# A minibinder against 8-oxo-dGTP diphosphatase

The target was the 8-oxo-dGTP diphosphatase of an Omnitrophica bacterium, a type of enzyme that hydrolyses oxidized guanine nucleotides. The site comprised a helix rich in charged side chains, the loop leading into it and the strands alongside.

Target sequence: MKSATAGVIWDQDQVLIAKRRKDEYWEFPGGKIEPGESAQECLIREIREELSISIRIEEYLARIQGRFRGRDMDLHAFHAVWVAGDLDLSVHTEVRRIDPLELPQYRFIHEDREIVKIIKP

Starting minibinder, 88 residues: MKKEFKLKVNGIDFEISYTENKKYAFVSVKLPDGKNVIILLDKDKPRENPKKVLLAFFKESLVKPGFISESESEELAEKILDEIEKNN

Structure prediction before any mutation:
């Protein structure tokens, strides 16, 4: 029953990807939706907390649902644009700006592989 | 706790709403094209001046499209911050 968000965040023609500290897999950054906030508010807040930047939500991309390792997954993915702020990482070891054609070269966490499939041409 | 108000700049009525928690305020501005822009402002430890944050969003969403000038965007940002301060 816990829903989460993920942000496909654009800096011009490049997309942001973030390397996780605990297992060093790549992800589209985001987090769990807290009571009383919308999915959009959650993503904006999580990105501010994790990357120190301000984003504008452009559109809803997809809802990815399933069951993985006995846990229900309900992930809301958005396209967003970097508007302001300088990167200052609190939870990730690295953030890269990449051409989306490069996405298949990165090892993503399981749920975010579905996002990669959706956004590649 | 959601609050709503309207502001007029350059003859345009802007519908503004905001909600807040302990750390953040979310400001939603309804644009002339009908879309909403949601802007997060820090409450207790601003890394950036909240006016500068608002102006960055307005530059792309209101000034560049030609709805308002840069000086009018400053007026809008100041009015929003004044209204938020009155309610806190």
């Amino acid at each position: 029953m816990k829903s989460a968000t993920a942000g496909v965040i654009w800096d011009q023609d490049q997309v942001l990807i973030a390397k996780r500290r605990k297992d060093e897999y790549w992800e589209f950054p985001g987090g769990k939706i807290e009571p009383g906030e919308s999915a959009q508010e959650c993503l904006i807040r999580e990105i501010r907390e994790e990357l120190s930047i301000s984003i504008r939500i452009e559109e809803y991309l997809a809802r990815i649902q399933g069951r993985f390792r006995g846990r229900d997954m309900d992930l809301h993915a958005f396209h967003a644009v970097w508007v302001a702020g300088d990167l200052d990482l609190s939870v990730h070891t690295e953030v890269r700006r990449i051409d989306p054609l490069e996405l298949p070269q990165y090892r993503f966490i399981h749920e975010d592989r579905e996002i990669v499939k959706i956004i590649k041409p | 706790m959601k609050k709503e108000f309207k502001l007029k700049v350059n003859g345009i009525d802007f519908e503004i709403s905001y909600t807040e928690n302990k750390k953040y305020a979310f400001v939603s501005v309804k644009l002339p094209d009908g879309k909403n822009v949601i802007i997060l402002l820090d409450k207790d430890k601003p890394r950036e001046n909240p006016k500068k944050v608002l102006l960055a969003f307005f530059k792309e969403s209101l000034v560049k499209p030609g709805f308002i000038s840069e000086s009018e965007s400053e007026e809008l940002a100041e009015k929003i911050l004044d209204e938020i301060e009155k309610n806190n």

All structures and outcomes described here were computed, and none was checked by experiment.

In the starting model, the binder's third and fourth strands laid Y24, F26, I38 and L40 against the target helix, which presented E41, I44, R45, R48 and E49. Binder D42 and E48 formed salt bridges with target R48, while F57, on the binder's first helix, rested on the target's strands. A script made each mutant from the current lead, the best design so far, which was initially the starting sequence.

## The target helix and its flanks

The first mutant combined L40I, R47W and V53Y and was predicted to destabilize the complex severely. Binder L40 had lain against target I44, R45 and R48. On the binder's helix, R47 had hydrogen-bonded to target S52, and V53 had grazed target S54. The mutant could not be placed reliably, so its contacts were unknown. A branch closer to the backbone at position 40, or the bulky new rings, may have spoiled the fit.

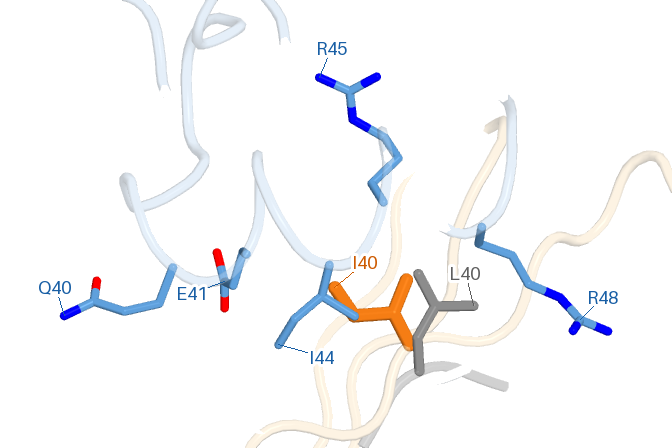
L40I, with the mutant overlaid on the earlier pose, showing the old side chain in gray, the new in orange and target Q40, E41, I44, R45 and R48 in blue. Dashes in these pictures mark polar contacts in a single prediction; the text follows the consensus of the predictions, so the two can differ.

Together, T19H, K23R and Y24W were predicted to destabilize the complex. On the binder's second strand, H19 packed and hydrogen-bonded with target E41, which threonine had only brushed, while R23 in the loop made no lasting contact. W24 kept the tyrosine's contacts with target R45 and E49 and also reached R48, and binder I38 gained target E41. However, binder F26 left target I44, and the hydrogen bonds from binder R47 to target S52 and from binder E48 to the target's G85 backbone disappeared. These losses may have outweighed the gains.

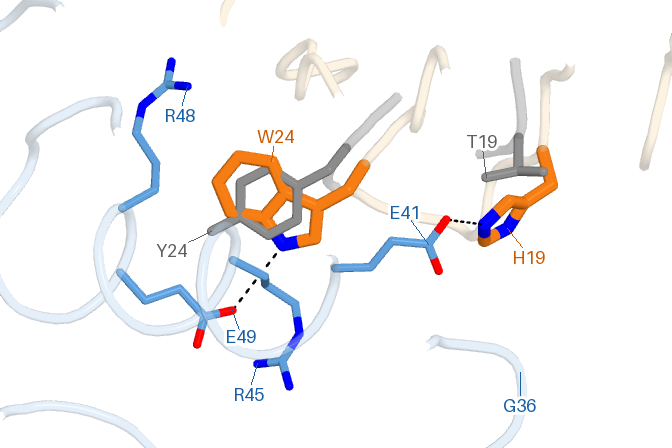
Y24W and T19H beside target G36, E41, R45, R48 and E49.

Pairing F26L with E48K was predicted to destabilize the complex greatly. The binder's F26 ring had covered target E41 and I44, and its E48 had engaged target R48 and G85. No dependable arrangement emerged for the mutant. Lysine would have put a positive charge where an acid had met the target's arginine, a plausible penalty on top of losing the ring.

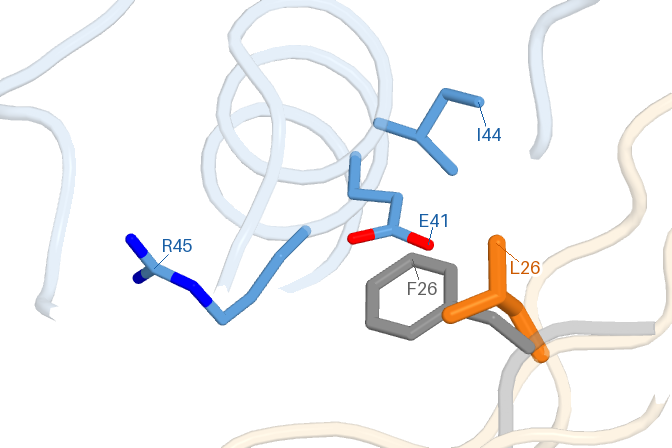
F26L, with the mutant overlaid on the earlier pose, near target E41, I44 and R45.

The single change R47S was predicted to destabilize the complex. The short serine did not keep the arginine's hydrogen bond to target S52 or form any steady contact of its own. Binder E48 also lost its bond to the target's G85 backbone, and binder K45 came close to the like-charged target R48. The cost may therefore have come partly from rearranged neighbours.

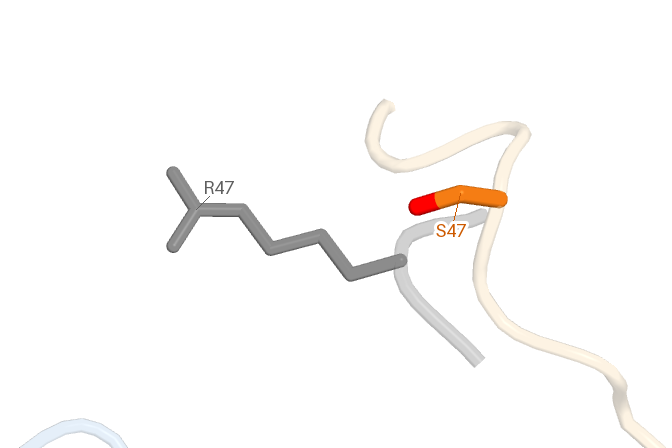
R47S, with the earlier binder overlaid on the new pose and no target residue near enough to draw.

For L40I, D42F and E48M, the prediction was a large destabilization of the complex. Both binder acids that had paired with target R48 became nonpolar, and the leucine lying against that arginine changed shape. The model found no convincing binding mode. Leaving the arginine without its countercharges was a likely cause, although the changes were not separated.

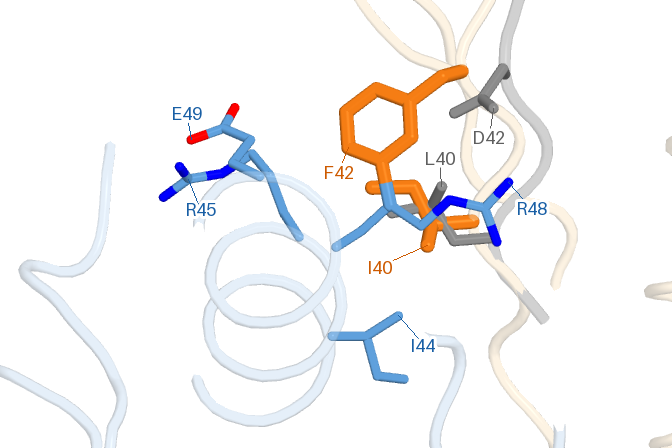
L40I and D42F with target I44, R45, R48 and E49.

A mutant carrying Y24N and D42W was predicted to destabilize the complex sharply. Binder Y24 had rested on target R45 and E49 and hydrogen-bonded to the latter, while binder D42 had paired with target R48. The mutant's position on the target was uncertain. Asparagine offers far less packing surface than tyrosine, and tryptophan cannot form a salt bridge, so either change could have contributed.

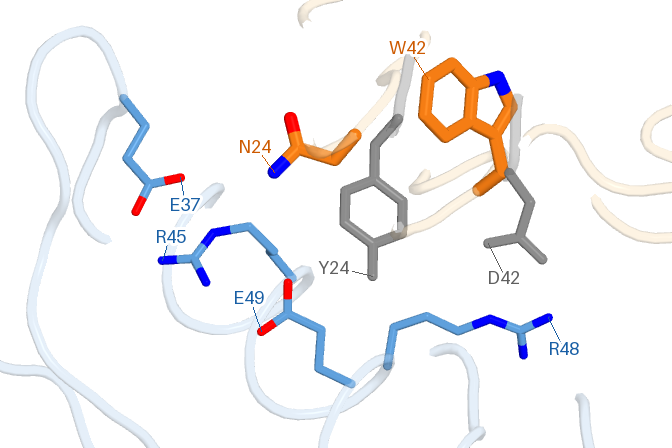
Y24N and D42W, with the mutant overlaid on the earlier pose, near target E37, R45, R48 and E49.

L40F with E48R was predicted to destabilize the complex heavily. Both original residues had touched target R48, the leucine by packing and the glutamate by charge pairing, and no trustworthy contacts could be assigned to their replacements. Phenylalanine may have crowded the target helix, and the new arginine may have repelled the target's own.

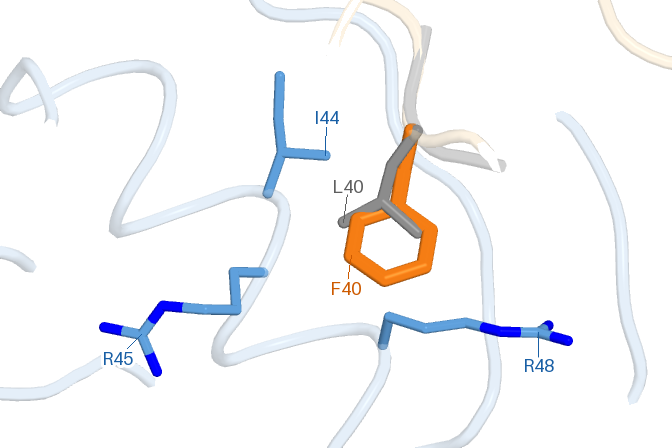
L40F facing target I44, R45 and R48.

On its own, F26L was predicted to destabilize the complex. Leucine still touched target E41 but no longer reached I44, and binder V37 lost its packing against target R56. The broader aromatic side chain apparently seated the sheet better. The penalty was milder than for F26L with E48K, suggesting that the charge reversal had done additional harm.

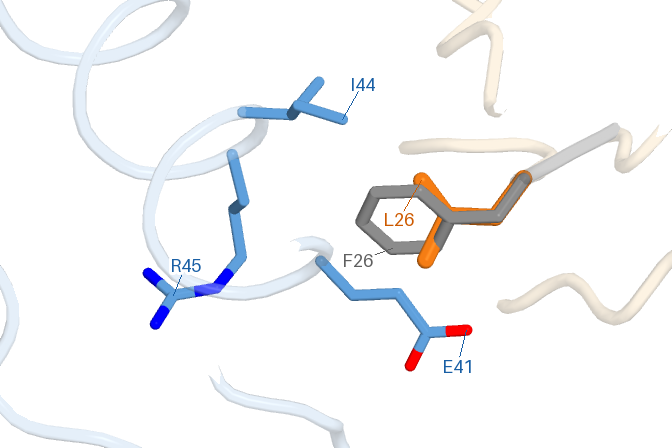
F26L next to target E41, I44 and R45.

## The target strands around R56

F57H, in the binder's first helix, was predicted to destabilize the complex. Phenylalanine had spread across target S54, I55, R56 and V83. Histidine kept R56 and V83 and hydrogen-bonded to S54, but gave up packing on S54 and I55. A polar bond seemed a poor exchange for broad nonpolar coverage of this patch.

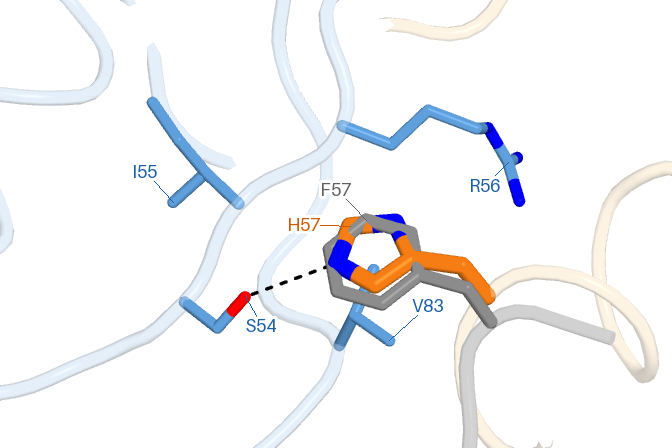
F57H against target S54, I55, R56 and V83.

E60Y and S61D, farther along that helix, were predicted to stabilize the complex. Both original residues had only skimmed target R56. D61 now packed against it and formed a salt bridge, whereas Y60 made no persistent contact. The new ion pair was the likeliest explanation, though neither change was tested alone. The hydrogen bond from binder R47 to target S52 disappeared, suggesting that it was dispensable. This mutant became the current lead, and both changes were carried forward.

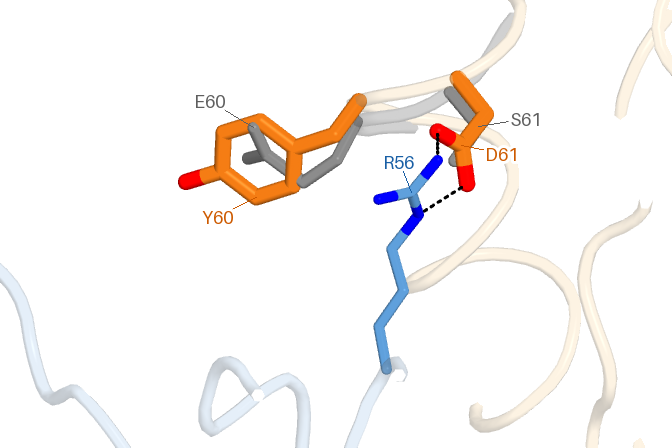
S61D and E60Y beside target R56.

## Packing across helix and strands

The combination of Y24F, L40A and F57Y was predicted to destabilize the complex greatly relative to the new lead. Y24F removed the hydroxyl available for bonding to target E49, and L40A cut away most of the side chain covering target I44, R45 and R48. F57Y added a hydroxyl to the ring that had lain on the target's strands. With no reliable model of the bound mutant, the damage could not be apportioned.

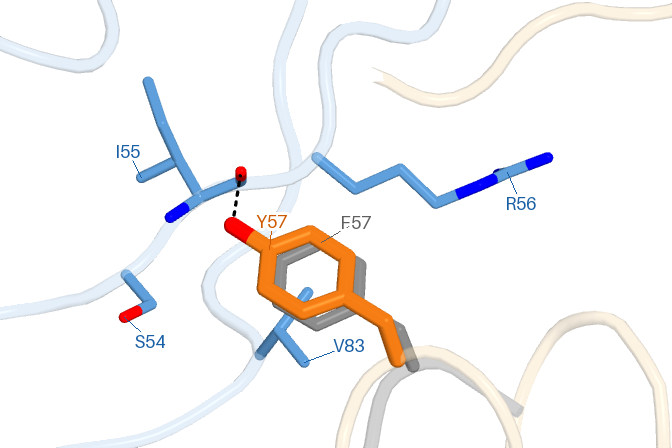
F57Y with target S54, I55, R56 and V83.

Severe destabilization of the complex was predicted for F26L, L40S and A56V. Binder F26 and L40 had both pressed on target I44, while binder A56 had lightly touched target V83 and A84. The mutant had no well-defined placement. F26L alone had cost less in the starting design, so the small polar serine at a packing position, or the bulkier valine, probably added to the loss.

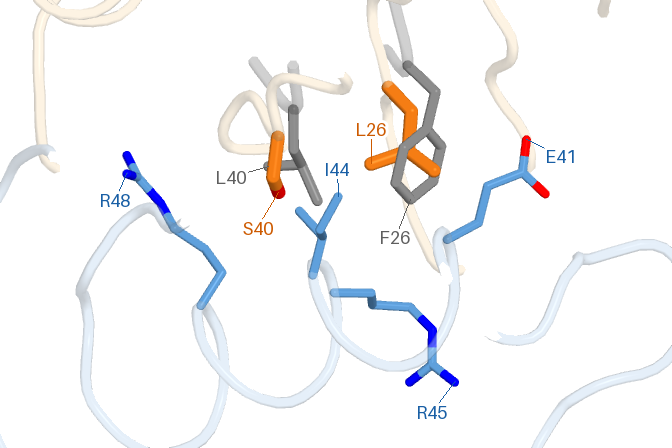
L40S and F26L near target E41, I44, R45 and R48.

I38L, E48D and D61E together were predicted to destabilize the complex strongly. On the fourth strand, L38 kept target I44 and added Q40 and E41, while E61 preserved the packing and salt bridge with target R56. The shorter D48 still paired with target R48 but lost the G85 backbone bond, and binder L40 slipped off target R48. These modest shifts did not readily explain so large an effect.

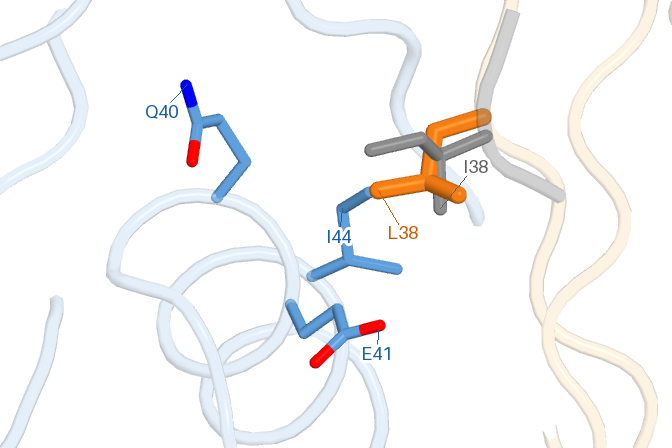
I38L alongside target Q40, E41 and I44.

## The charged side chains of the target helix

D42E, on the binder's fourth strand, was predicted to stabilize the complex. Glutamate kept the salt bridge to target R48 and also packed against it, probably because the extra methylene gave it more reach. Binder R47 regained its hydrogen bond to target S52 and packed there too, while binder L40 lost contact with target R48. As the sole change, D42E accounted for the gain, and it was retained in the current lead.

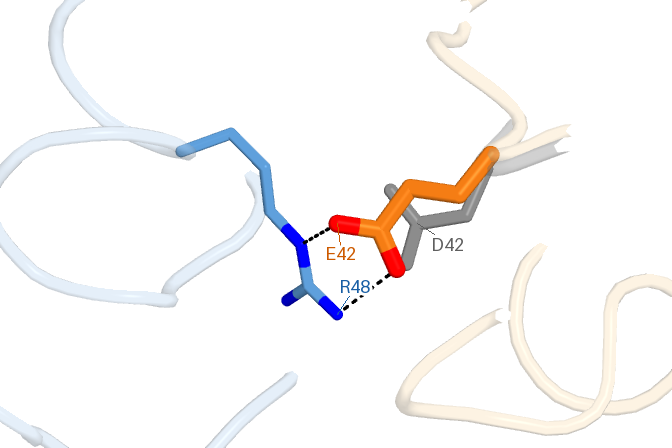
D42E beside target R48.

With T19K, P50G and F67Y, the complex was predicted to be stabilized further. Where threonine had made only glancing contact with target E41, K19 packed along it, formed a salt bridge and hydrogen-bonded to the backbone of target G36. Binder positions 50 and 67 had no steady target contact before or after. Binder L40 returned to target R48, while binder R47 lost its hydrogen bonds to target S52 and the R48 backbone, along with its closeness to that arginine's like charge. The long, positive lysine offered the clearest explanation, but indirect effects of the other changes were not excluded. All three passed into the current lead.

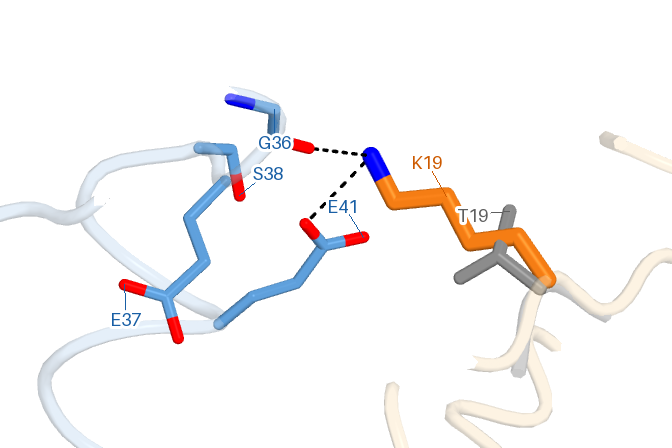
T19K with target G36, E37, S38 and E41.

K19Y, E42P and D61S were predicted to destabilize the complex profoundly. They removed the binder charges that had paired with target E41, R48 and R56, respectively, and the mutant could not be positioned with confidence. Lost charge pairing was a likely cause, and proline, which lacks a backbone amide hydrogen, may also have disturbed the fourth strand.

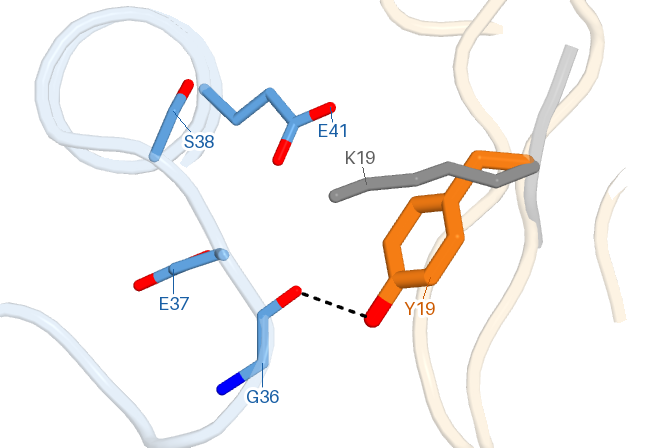
K19Y with target G36, E37, S38 and E41.

## The interface as a whole

The best design overall carried T19K, D42E, P50G, E60Y, S61D and F67Y. It was predicted to form a far more stable complex than the starting design, and its interface was modelled with confidence. In that model binder Y60 also packed on target R56, binder F26 packed only on target E41, and binder K45 lay near the like-charged target R48.

Final sequence: MKKEFKLKVNGIDFEISYKENKKYAFVSVKLPDGKNVIILLEKDKPRENGKKVLLAFFKYDLVKPGYISESESEELAEKILDEIEKNN

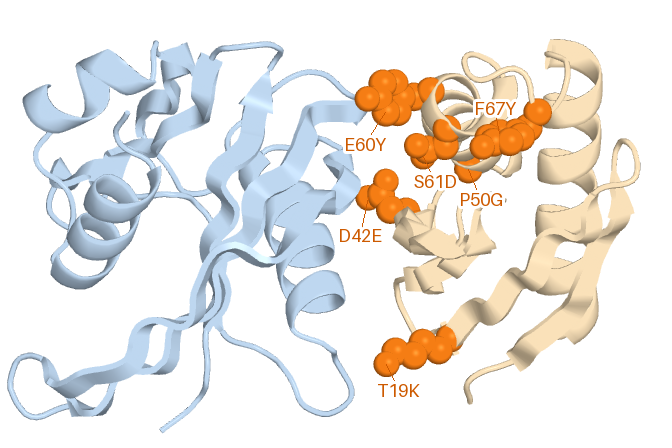
The whole final complex, with the target in pale blue, the binder in pale orange and the side chains that differ from the start as orange spheres.

The predictions favored a nonpolar contact surface bordered by complementary charges. Binder Y24, F26, I38 and L40 covered the target helix, while V37 and F57 covered the strands. Single changes supported phenylalanine over leucine at position 26 and over histidine at 57. The case for keeping Y24, I38 and L40 rested on their contacts and on combined changes.

Around that surface, the favored binder offered lysine at 19 to target E41, glutamate at 42 to target R48 and aspartate at 61 to target R56, and it retained E48 and R47. Length appeared to matter as well as charge, since glutamate outperformed aspartate at 42. The predictions disfavored mutants that shrank or reshaped the packing residues, stripped away the acids facing the target's arginines, or placed a positive side chain at binder position 48.